# A nanobody against a Sel1 repeat family protein

An arginine on a loop gave this site its most distinctive feature: a positive charge beside strands rich in hydrophobic residues and a helix bearing acidic ones. The target was a Sel1 repeat family protein from Nocardia, possibly just one domain of it, and the binder was a 118-residue nanobody. A computer model supplied every structure and every effect on binding described here, and nothing was measured.

Target sequence: MAGTGEANRPLAERYPGTEPVGWRGVTVHPMYSQRLGAEPTVVRLSLRAAAPPSGLLGLGIGLSVIDGYVMLRGSRLPGVDVWSDALAEGIDLRLSGTGPAAAYTLTPVWMTAAGAVESWTGNYGLVIERGTGATMVLRCSTGVGEPDFGELVVAVTATVDAAGDQDRFRSALYHLGVEAHTRGDLDQARRLWRQAADLGHAGAAYDLGVVGYRTHEFDEVQRWWRMAAEQGDSRAMAGLAEVLERRGDSEAARRWRAQAQDG

Starting nanobody: EVQLQASGGGLVQPGGSLRLSCAASGITFSEYMMSWYRQAPGKQREVVATITAGGSPLYQDSVEGRFTISRDMAKNTVYLQMNSLKPEDTAVYFCNARDSYVSEVQYWGQGTQVTVSS

Predicted complex (target, then binder):
């Protein structure tokens, strides 16, 4: 009576976090993940085969970008769903990371007869195969019915955009932080500005200090404004001098104030 | 602004026909999946027919062969031709537009009542 209890659980319940499991001698993954570098990446998705379970209104690939975005119709989005008609034509998606841990993921998604978009449930999963050259082939099972990795087969090719450069990447992180701040998402603004500042963006460091000042986080403000001041930001030099003086370090405050006036 | 205006409902005897229309503004059909949903009293809303951005129709099993979804790109209007109507088709019918890439972005029209009664 070997092994039947584990074999009867849906695959979604068997993945340890984001790690794969074994199923009938193959490795099955809950997602396809790839890191994004400093330069924009074009990800091409194209359909190789589709044999959906009966009753679905849609079958496709959900793309998500972690610490980054996909460009669609002039907008920066955290993700998109690409349905089988677009996959059949083939689609190029332009992705950009906003930090050193940026990545994208691909998972099967499907639309039920009720119109709900679902993922991550039932016997969903991917078998990942190398194709020709840099192409990867994703054999996907939806969460409907028994595992069947012939239900959706998609080719993936990623090409780094040669036009990218570090200065544009750093500037993009900063401007995404400004956009997040404008819509009131302060936590995301701080995350994006920290990434830009860690890459040497003085304006992001200055803005982190401004936000920290408003929230009375003066240890953080001093650290960020020192970083910006050391890169020549005269606003940060003046702000740092003010914070140092309030904290009783008048000698350091005088030095920074004098340097702000030299600039 | 996106607006969907559904019309064409009414009272009809079993075996009869109705044609629903959904006039859309603020979207283009090449970027949206258009669907007809229905909701009977006390039941959950369900999809009856969908036409993809690429123009491919799909039907719920219970209406296939009786209902036809179509669109007129020049008039920016989606239609649902309903033939051989049954009492169980009685519901409020809603037009829905869903972005073909951002599945969370969708818009609903106001409902139009379809009543099939002898």
């Amino acid at each position: 009576m070997a092994g039947t209890g584990e074999a009867n659980r849906p695959l979604a319940e068997r993945y340890p976090g984001t790690e794969p499991v074994g199923w009938r001698g193959v490795t099955v993954h809950p997602m396809y993940s790839q890191r994004l570098g400093a330069e924009p990446t074009v990800v091409r998705l194209s359909l190789r085969a589709a044999a959906p379970p009966s009753g679905l209104l849609g079958l496709g690939i959900g793309l998500s970008v972690i610490d980054g975005y996909v460009m669609l119709r002039g907008s920066r989005l955290p993700g998109v769903d690409v349905w089988s008609d677009a996959l059949a034509e083939g689609i190029d998606l332009r992705l950009s990371g906003t930090g050193p841990a940026a990545a994208y993921t691909l998972t099967p998604v499907w639309m039920t007869a009720a119109g709900a978009v679902e993922s991550w449930t039932g016997n969903y999963g991917l078998v990942i195969e190398r194709g020709t050259g840099a192409t990867m082939v994703l054999r996907c099972s939806t969460g409907v019915g028994e595992p069947d990795f012939g239900e959706l087969v998609v080719a993936v090719t990623a090409t780094v955009d040669a036009a990218g450069d570090q200065d544009r990447f750093r500037s993009a992180l900063y401007h995404l932080g400004v956009e997040a701040h404008t819509r009131g998402d302060l936590d995301q603004a701080r995350r994006l500005w920290r990434q830009a500042a860690d890459l040497g963006h003085a304006g992001a460091a200055y803005d982190l200090g401004v936000v920290g000042y408003r929230t009375h986080e003066f240890d953080e403000v001093q650290r960020w404004w020192r970083m910006a001041a050391e890169q020549g930001d005269s606003r940060a030099m003046a702000g740092l001098a003010e914070v140092l003086e309030r904290r009783g370090d008048s000698e350091a405050a005088r030095r920074w104030r004098a340097q702000a006036q030299d600039g | 602004e996106v607006q969907l205006q559904a019309s064409g409902g009414g009272l009809v005897q079993p075996g009869g026909s109705l044609r629903l229309s959904c006039a859309a503004s603020g979207i283009t059909f090449s970027e949206y999946m258009m669907s007809w949903y229905r909701q009977a009293p006390g039941k959950q809303r369900e999809v009856v027919a969908t036409i993809t951005a690429g123009g491919s129709p799909l039907y719920q099993d219970s209406v296939e062969g009786r209902f036809t979804i179509s669109r007129d790109m020049a008039k920016n209007t989606v239609y649902l031709q309903m033939n051989s109507l049954k009492p169980e088709d009685t519901a409020v019918y809603f037009c829905n537009a869903r972005d073909s890439y951002v599945s969370e972005v969708q818009y609903w029209g106001q409902g139009t009542q379809v009543t099939v009664s002898s």

Residues are numbered sequentially along each chain, not by an antibody scheme. That arginine was the target's Arg73, and the nanobody met it from CDR1 and CDR3. CDR3 also lay along the strand holding the target's Asp81, CDR2 reached the helix at the target's Asp85, and framework residues Tyr37 and Val47 rested on the target's Gly115, Leu57 and Ala113.

Every swap was made in the nanobody. Each design was built on, and compared with, the template: the best design up to that point, initially the starting sequence.

## Design 1: D99E

Asp99 in CDR3, which formed a salt bridge with the target's Arg73, became glutamate. The modelled interaction got much weaker, and the template was kept.

Glu99 still made the salt bridge, so the contacts did not explain the loss. Possibly the extra methylene could be accommodated only by shifting the loop.

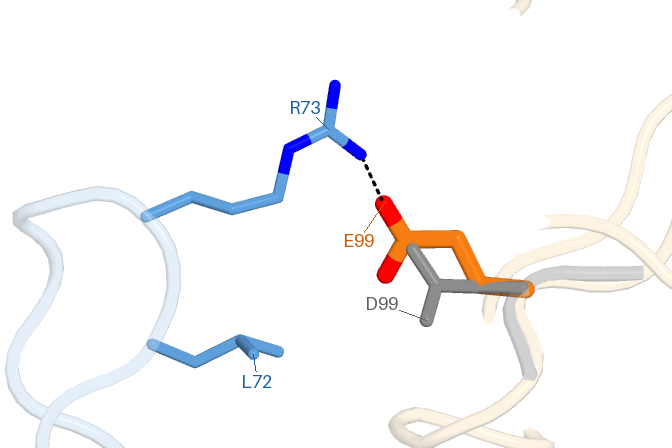
D99E beside the target's Leu72 and Arg73, with the old side chain gray, the new one orange and target residues blue. These views use one predicted model apiece and draw its polar contacts as dashes; a bond that most other predictions lack is treated as absent in the text.

## Design 2: R98Q

Glutamine replaced CDR3's Arg98, which had lain against the target's Met111 and hydrogen-bonded to the backbone of its Gly115. This weakened the modelled interaction, and the swap was dropped.

Gln98 only grazed the target's Met111 and Val117. The shorter side chain probably lacked the reach either to pack well or to make the hydrogen bond.

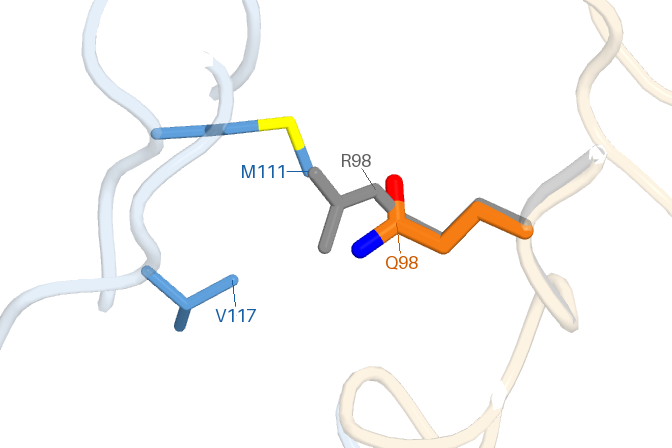
R98Q with the target's Met111 and Val117.

## Design 3: E31I, G54E and S100D

Glu31 in CDR1 had rested on the target's Arg73. Gly54 in CDR2 had brushed the target's Asp85, and Ser100 in CDR3 its Asp81 and Trp83. With all three swapped, the modelled interaction became far weaker, so none was retained.

Ile31 still packed on Arg73, and Asp100 formed a salt bridge with it, but Glu54 sat close to the target's Glu89. Repulsion between those carboxylates was a plausible cause, as was the loss of charge at 31; this design could not separate them.

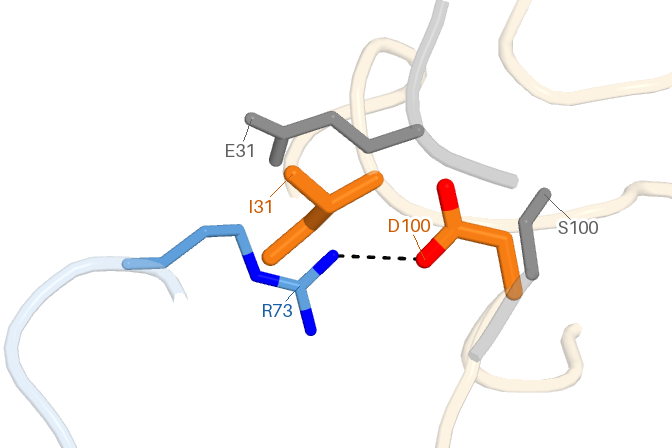
S100D and E31I around the target's Arg73.

## Design 4: L58I, S103P and V105G

Leu58 in CDR2 had packed against the target's Leu57. In CDR3, Ser103 had hydrogen-bonded to the target's Asp81, while Val105 had no consistent contact. A much weaker modelled interaction followed, leaving the template unchanged.

Ile58 kept its packing and Gly105 made no steady contact, but Pro103 merely skimmed the target's Gly79, Val80 and Asp81. The nanobody's Val47 lost its backbone hydrogen bond to the target's Ala113, although Glu31 gained a salt bridge with the target's Arg194. Proline cannot donate a hydrogen bond and restricts the backbone, making it a likely but unproven culprit.

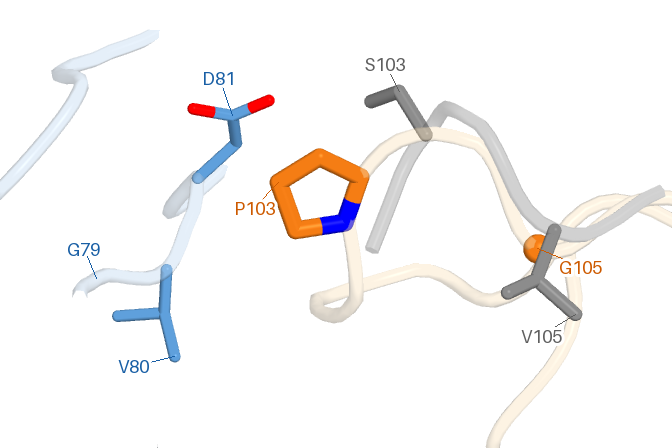
S103P and V105G, shown with the target's Gly79, Val80 and Asp81.

## Design 5: E31D, R98M and S100T

These swaps replaced Glu31, on the target's Arg73; Arg98, on its Met111 and Gly115; and Ser100, at the edge of its Asp81 and Trp83. The modelled interaction held about level, and the template stayed.

Asp31 formed a salt bridge with Arg73, Met98 packed on the target's Trp83 and Val117, and Thr100 made a hydrogen bond with Trp83 involving backbone. Ser103 also settled against Val117. Together, these contacts may have offset those lost with Arg98.

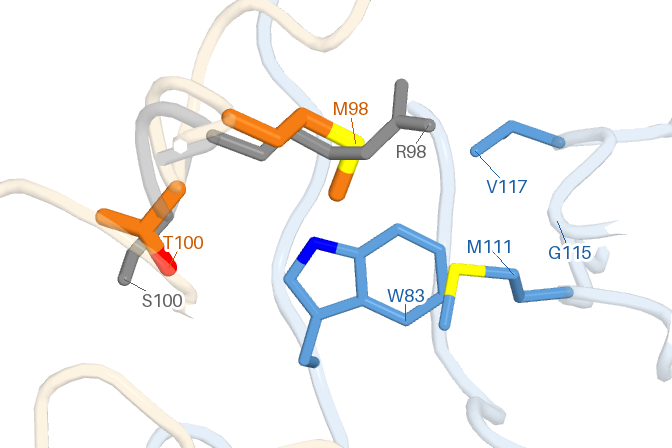
R98M and S100T among the target's Trp83, Met111, Gly115 and Val117.

## Design 6: A53L, S100V and V102I

All three original residues had touched the target only lightly: Ala53 in CDR2 at Asp85, Ser100 at Asp81 and Trp83, and Val102 in CDR3 at Leu77. The modelled interaction weakened sharply, and the set was discarded.

Leu53 made a backbone-mediated hydrogen bond with Asp85, Val100 remained peripheral, and Ile102 packed on the target's Leu72 and Leu77. Ser103 gained a hydrogen bond to Trp83, while the nanobody's Met33 lost its packing on the target's Met111. These contacts gave no clear account of so large a decline.

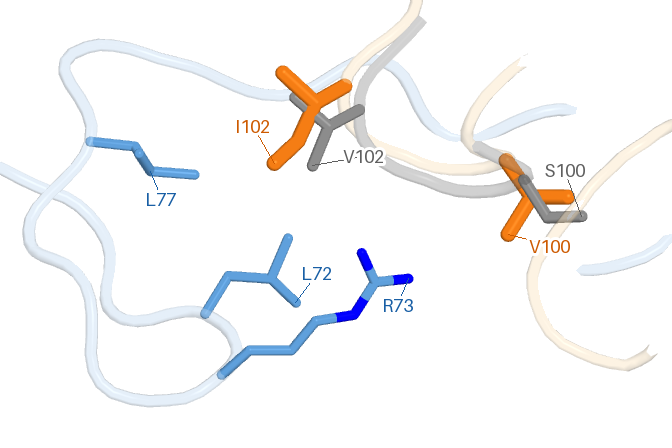
V102I and S100V near the target's Leu72, Arg73 and Leu77.

## Design 7: Y101L

Leucine took the place of CDR3's Tyr101, which had nestled among the target's Leu72, Val80, Ala86 and Ile91 and paired backbone to backbone with its Asp81. The modelled interaction was essentially unchanged, so the template kept tyrosine.

Leu101 preserved the backbone bond and most of the packing, exchanging the target's Ala86 for Val82. Glu31 gained a salt bridge with the target's Arg194, and Ser103 a hydrogen bond to its Trp83. The pocket apparently needed hydrophobic bulk more than an aromatic ring or hydroxyl.

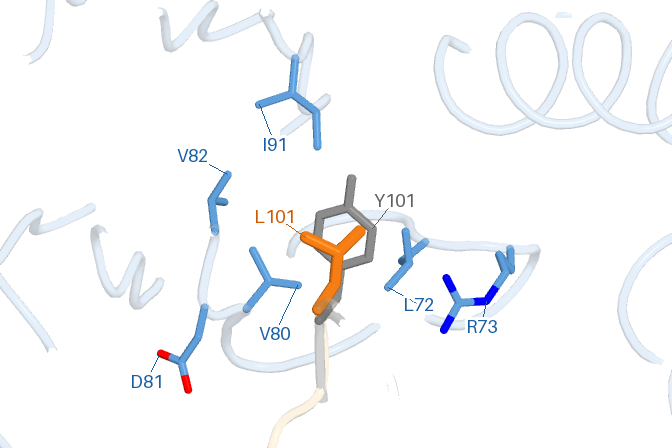
Y101L with the target's Leu72, Arg73, Val80, Asp81, Val82 and Ile91.

## Design 8: S100D

Ser100, in glancing contact with the target's Asp81 and Trp83, was now changed to aspartate on its own. The modelled interaction became neither stronger nor weaker to any real degree, and the swap was not adopted.

Asp100 formed a salt bridge with the target's Arg73; Glu31 gained one with its Arg194, and Ser103 packed on its Val117. Since Asp99 already paired with Arg73, another acid may have had little to add. The result also pointed toward E31I or G54E as the trouble in design 3.

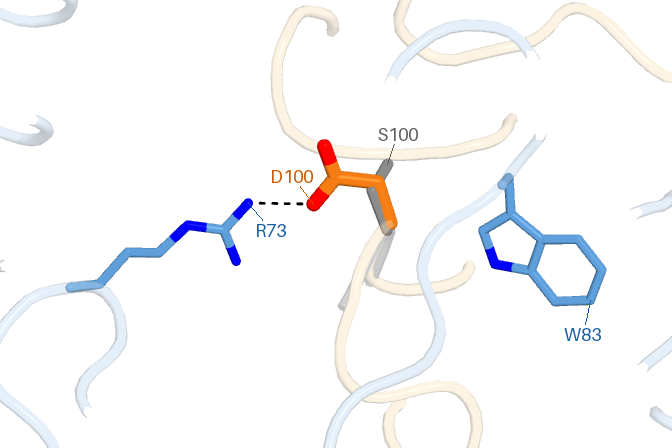
S100D alongside the target's Arg73 and Trp83.

## Design 9: T50S, D99K and V102L

Thr50 in CDR2 had grazed the target's Leu57, Asp99 had paired with its Arg73, and Val102 had brushed its Leu77. The modelled interaction came out far weaker, and the template stood.

The nanobody could no longer be placed reliably, so no new contacts could be read. Putting a positive lysine where an acid had faced Arg73 was the likeliest cause, though it was not tested alone.

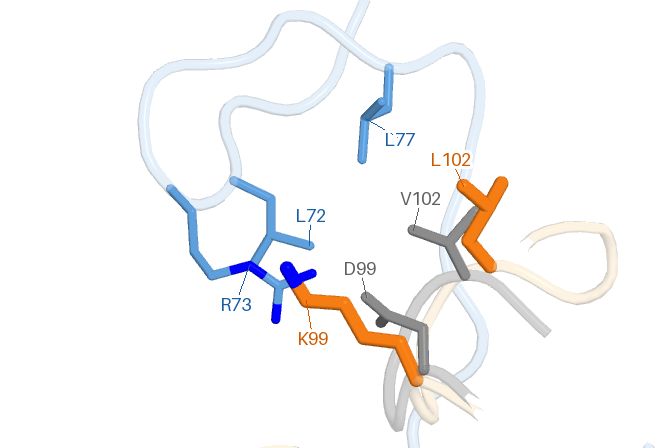
V102L and D99K, laid onto the template's pose, with the target's Leu72, Arg73 and Leu77.

## Design 10: E31D, Y101F and S103V

Glu31 had lain on the target's Arg73, Tyr101 had filled the pocket by its Leu72 and Ile91, and Ser103 had hydrogen-bonded to its Asp81. The three swaps gave a weaker modelled interaction and were not carried forward.

Asp31 packed on Arg73 and formed salt bridges with it and the target's Arg194. Phe101 kept the backbone bond and packed as leucine had. Val103 lay against the target's Asp81, Trp83 and Val117, without the hydrogen bond. Because E31D and a hydroxyl-free residue at 101 had each appeared in neutral designs, suspicion fell mainly on S103V.

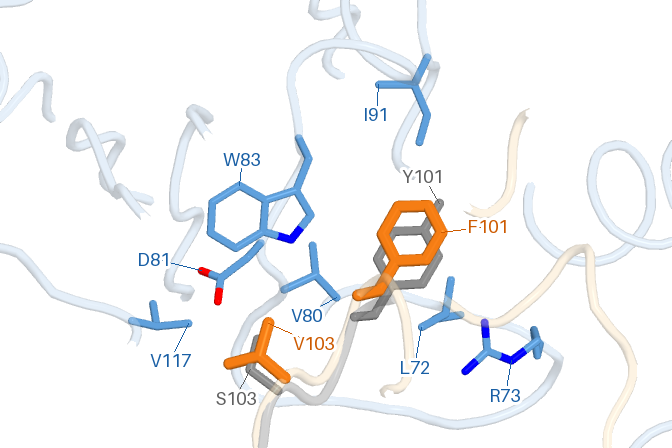
Y101F and S103V with the target's Leu72, Arg73, Val80, Asp81, Trp83, Ile91 and Val117.

## Design 11: S103G

Glycine alone replaced Ser103, the hydrogen-bond partner of the target's Asp81. The modelled interaction got drastically weaker, and serine was retained.

No dependable binding position emerged. Glycine removes the hydroxyl and loosens the backbone, and either could have unsettled CDR3. The missing hydroxyl was a feature shared with the proline and valine designs.

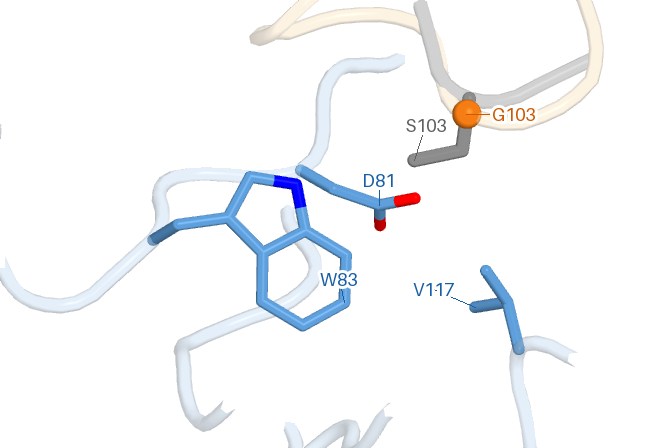
S103G, laid onto the template's pose, with the target's Asp81, Trp83 and Val117.

## Design 12: R98K

Arg98, with its packing on the target's Met111 and hydrogen bond to the Gly115 backbone, became lysine. The result was a weaker modelled interaction, so the template did not change.

Lys98 still packed on Met111 but missed the hydrogen bond, while Glu31 gained a salt bridge with the target's Arg194. Positive charge alone seemed insufficient: arginine's longer reach and guanidinium group probably suited that backbone better.

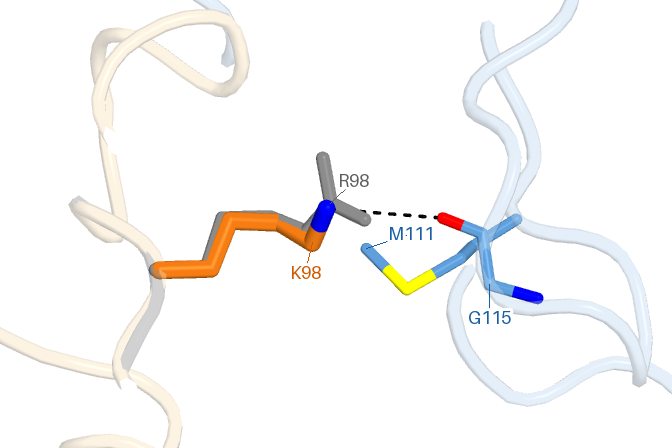
R98K beside the target's Met111 and Gly115.

## Design 13: G54F

Phenylalanine replaced Gly54, which had scarcely reached the target's Asp85. The modelled interaction got stronger, and this design became the template.

Phe54 lay across the target's helix at Asp85, Ala86 and Glu89. Even acidic residues offer nonpolar carbons for packing, and the ring probably covered these and the alanine without bringing the like charge that Glu54 had in design 3.

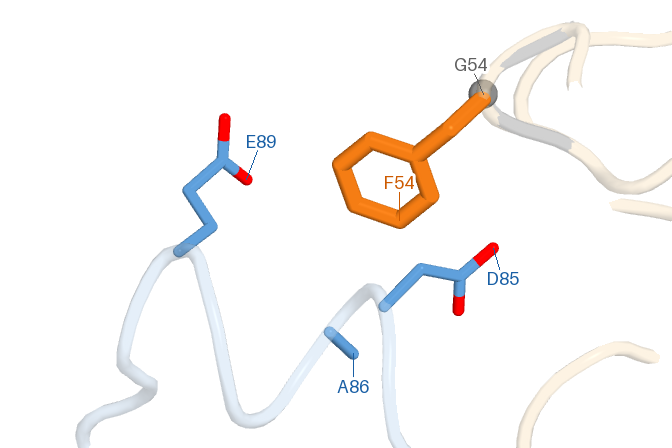
G54F with the target's Asp85, Ala86 and Glu89.

## Design 14: S103G

In the Phe54 template, Ser103 hydrogen-bonded to the target's Asp81 and packed on its Val117. Swapping it for glycine made the modelled interaction much weaker, and the template was kept.

Again the complex had no trustworthy arrangement. The added CDR2 packing apparently could not make up for losing this serine in CDR3.

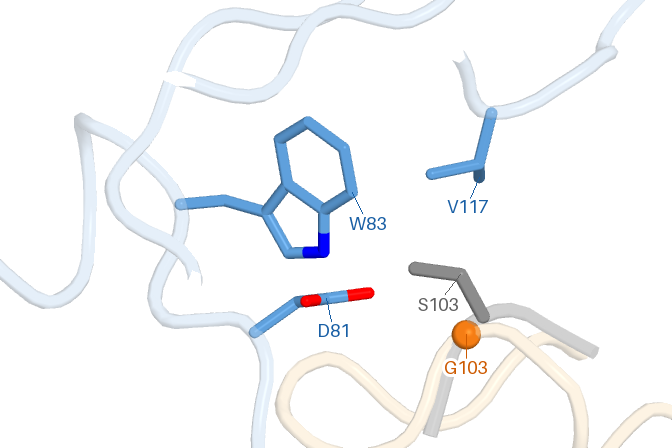
S103G near the target's Asp81, Trp83 and Val117.

## Design 15: S56T, P57T and V102I

The nanobody's Ser56 and Pro57 in CDR2 had no lasting contact with the target, and Val102 only skimmed the target's Leu72 and Leu77. Together the swaps strengthened the modelled interaction, and all three joined Phe54 in the template.

Thr56 hydrogen-bonded to the target's Asp85, Thr57 still made no steady contact, and the larger Ile102 packed on both leucines. Glu31 also gained a salt bridge with the target's Arg73. Both the new hydrogen bond and the fuller packing could have helped, but no swap was isolated, and V102I had also been part of the much weaker design 6.

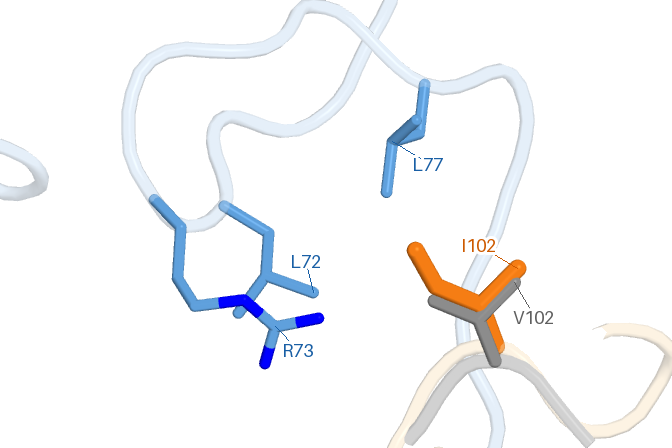
V102I with the target's Leu72, Arg73 and Leu77.

## Design 16: T52K

Thr52 in CDR2, which both packed on and hydrogen-bonded to the target's Asp85, became lysine. The modelled interaction grew weaker, so threonine stayed.

Lys52 kept the packing but lost the hydrogen bond and formed no salt bridge. Despite its complementary charge, the amine probably lay too far along the side chain to meet a carboxylate within threonine's short reach.

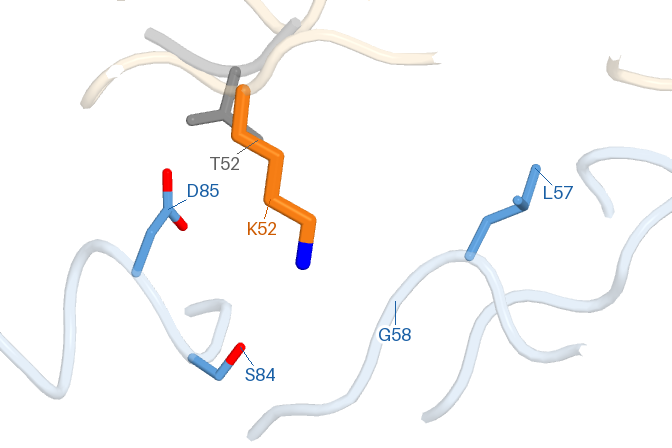
T52K with the target's Leu57, Gly58, Ser84 and Asp85.

## Design 17: L58V

Valine replaced the nanobody's Leu58, which had rested against the target's Leu57. Little changed in the modelled interaction, and the template remained as it was.

Val58 maintained that contact, while Tyr101 lost its packing on the target's Ala86. A smaller hydrophobic side chain seemed adequate at 58.

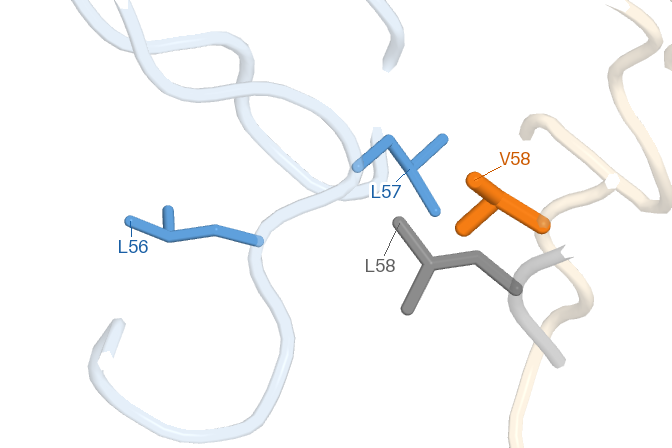
L58V next to the target's Leu56 and Leu57.

## The resulting nanobody and its interface

Design 15 was the best overall, carrying G54F, S56T, P57T and V102I. Its modelled interaction was far stronger than the starting nanobody's, and its interface was predicted with confidence.

Final nanobody: EVQLQASGGGLVQPGGSLRLSCAASGITFSEYMMSWYRQAPGKQREVVATITAFGTTLYQDSVEGRFTISRDMAKNTVYLQMNSLKPEDTAVYFCNARDSYISEVQYWGQGTQVTVSS

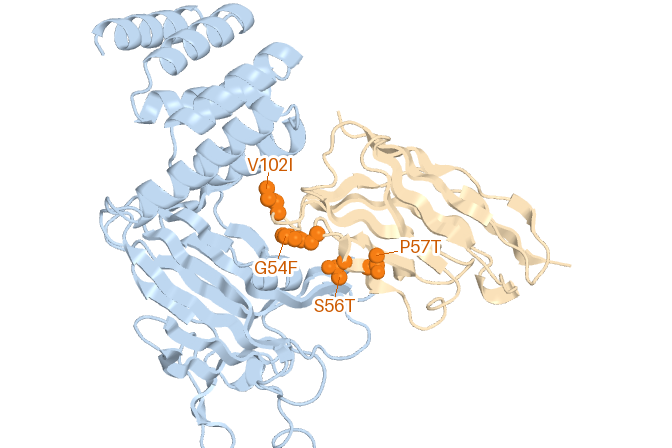
The whole final complex, with the target pale blue, the nanobody pale orange and side chains that differ from the start as orange spheres.

In CDR3, the predictions favored aspartate at 99 facing the target's Arg73, and serine at 103 bonding to its Asp81. Position 101 suited a sizeable hydrophobic residue, tyrosine or leucine, with its backbone paired to Asp81. Arginine at 98 outperformed lysine and glutamine against the target's Met111 and Gly115, though methionine was tolerated alongside other swaps. Isoleucine at 102 covered the target's Leu72 and Leu77, with its separate contribution unknown.

In CDR2, they favored phenylalanine at 54 on the target's helix, with threonines at 52 and, less certainly, 56 bonding to its Asp85. Leucine or valine served at 58. In CDR1, Glu31 paired with the target's Arg73 and Arg194, and Met33 packed on its Met111. Framework residues Tyr37 and Val47 completed the interface but were never varied.

The predictions argued against glutamate at 99, glycine at 103, and lysine at 52. Combined swaps also cast doubt on lysine at 99, proline or valine at 103, and an acid at 54 beside the target's Glu89. Overall, they favored preserving the short polar contacts while adding hydrophobic packing where the nanobody had only grazed the target's helix.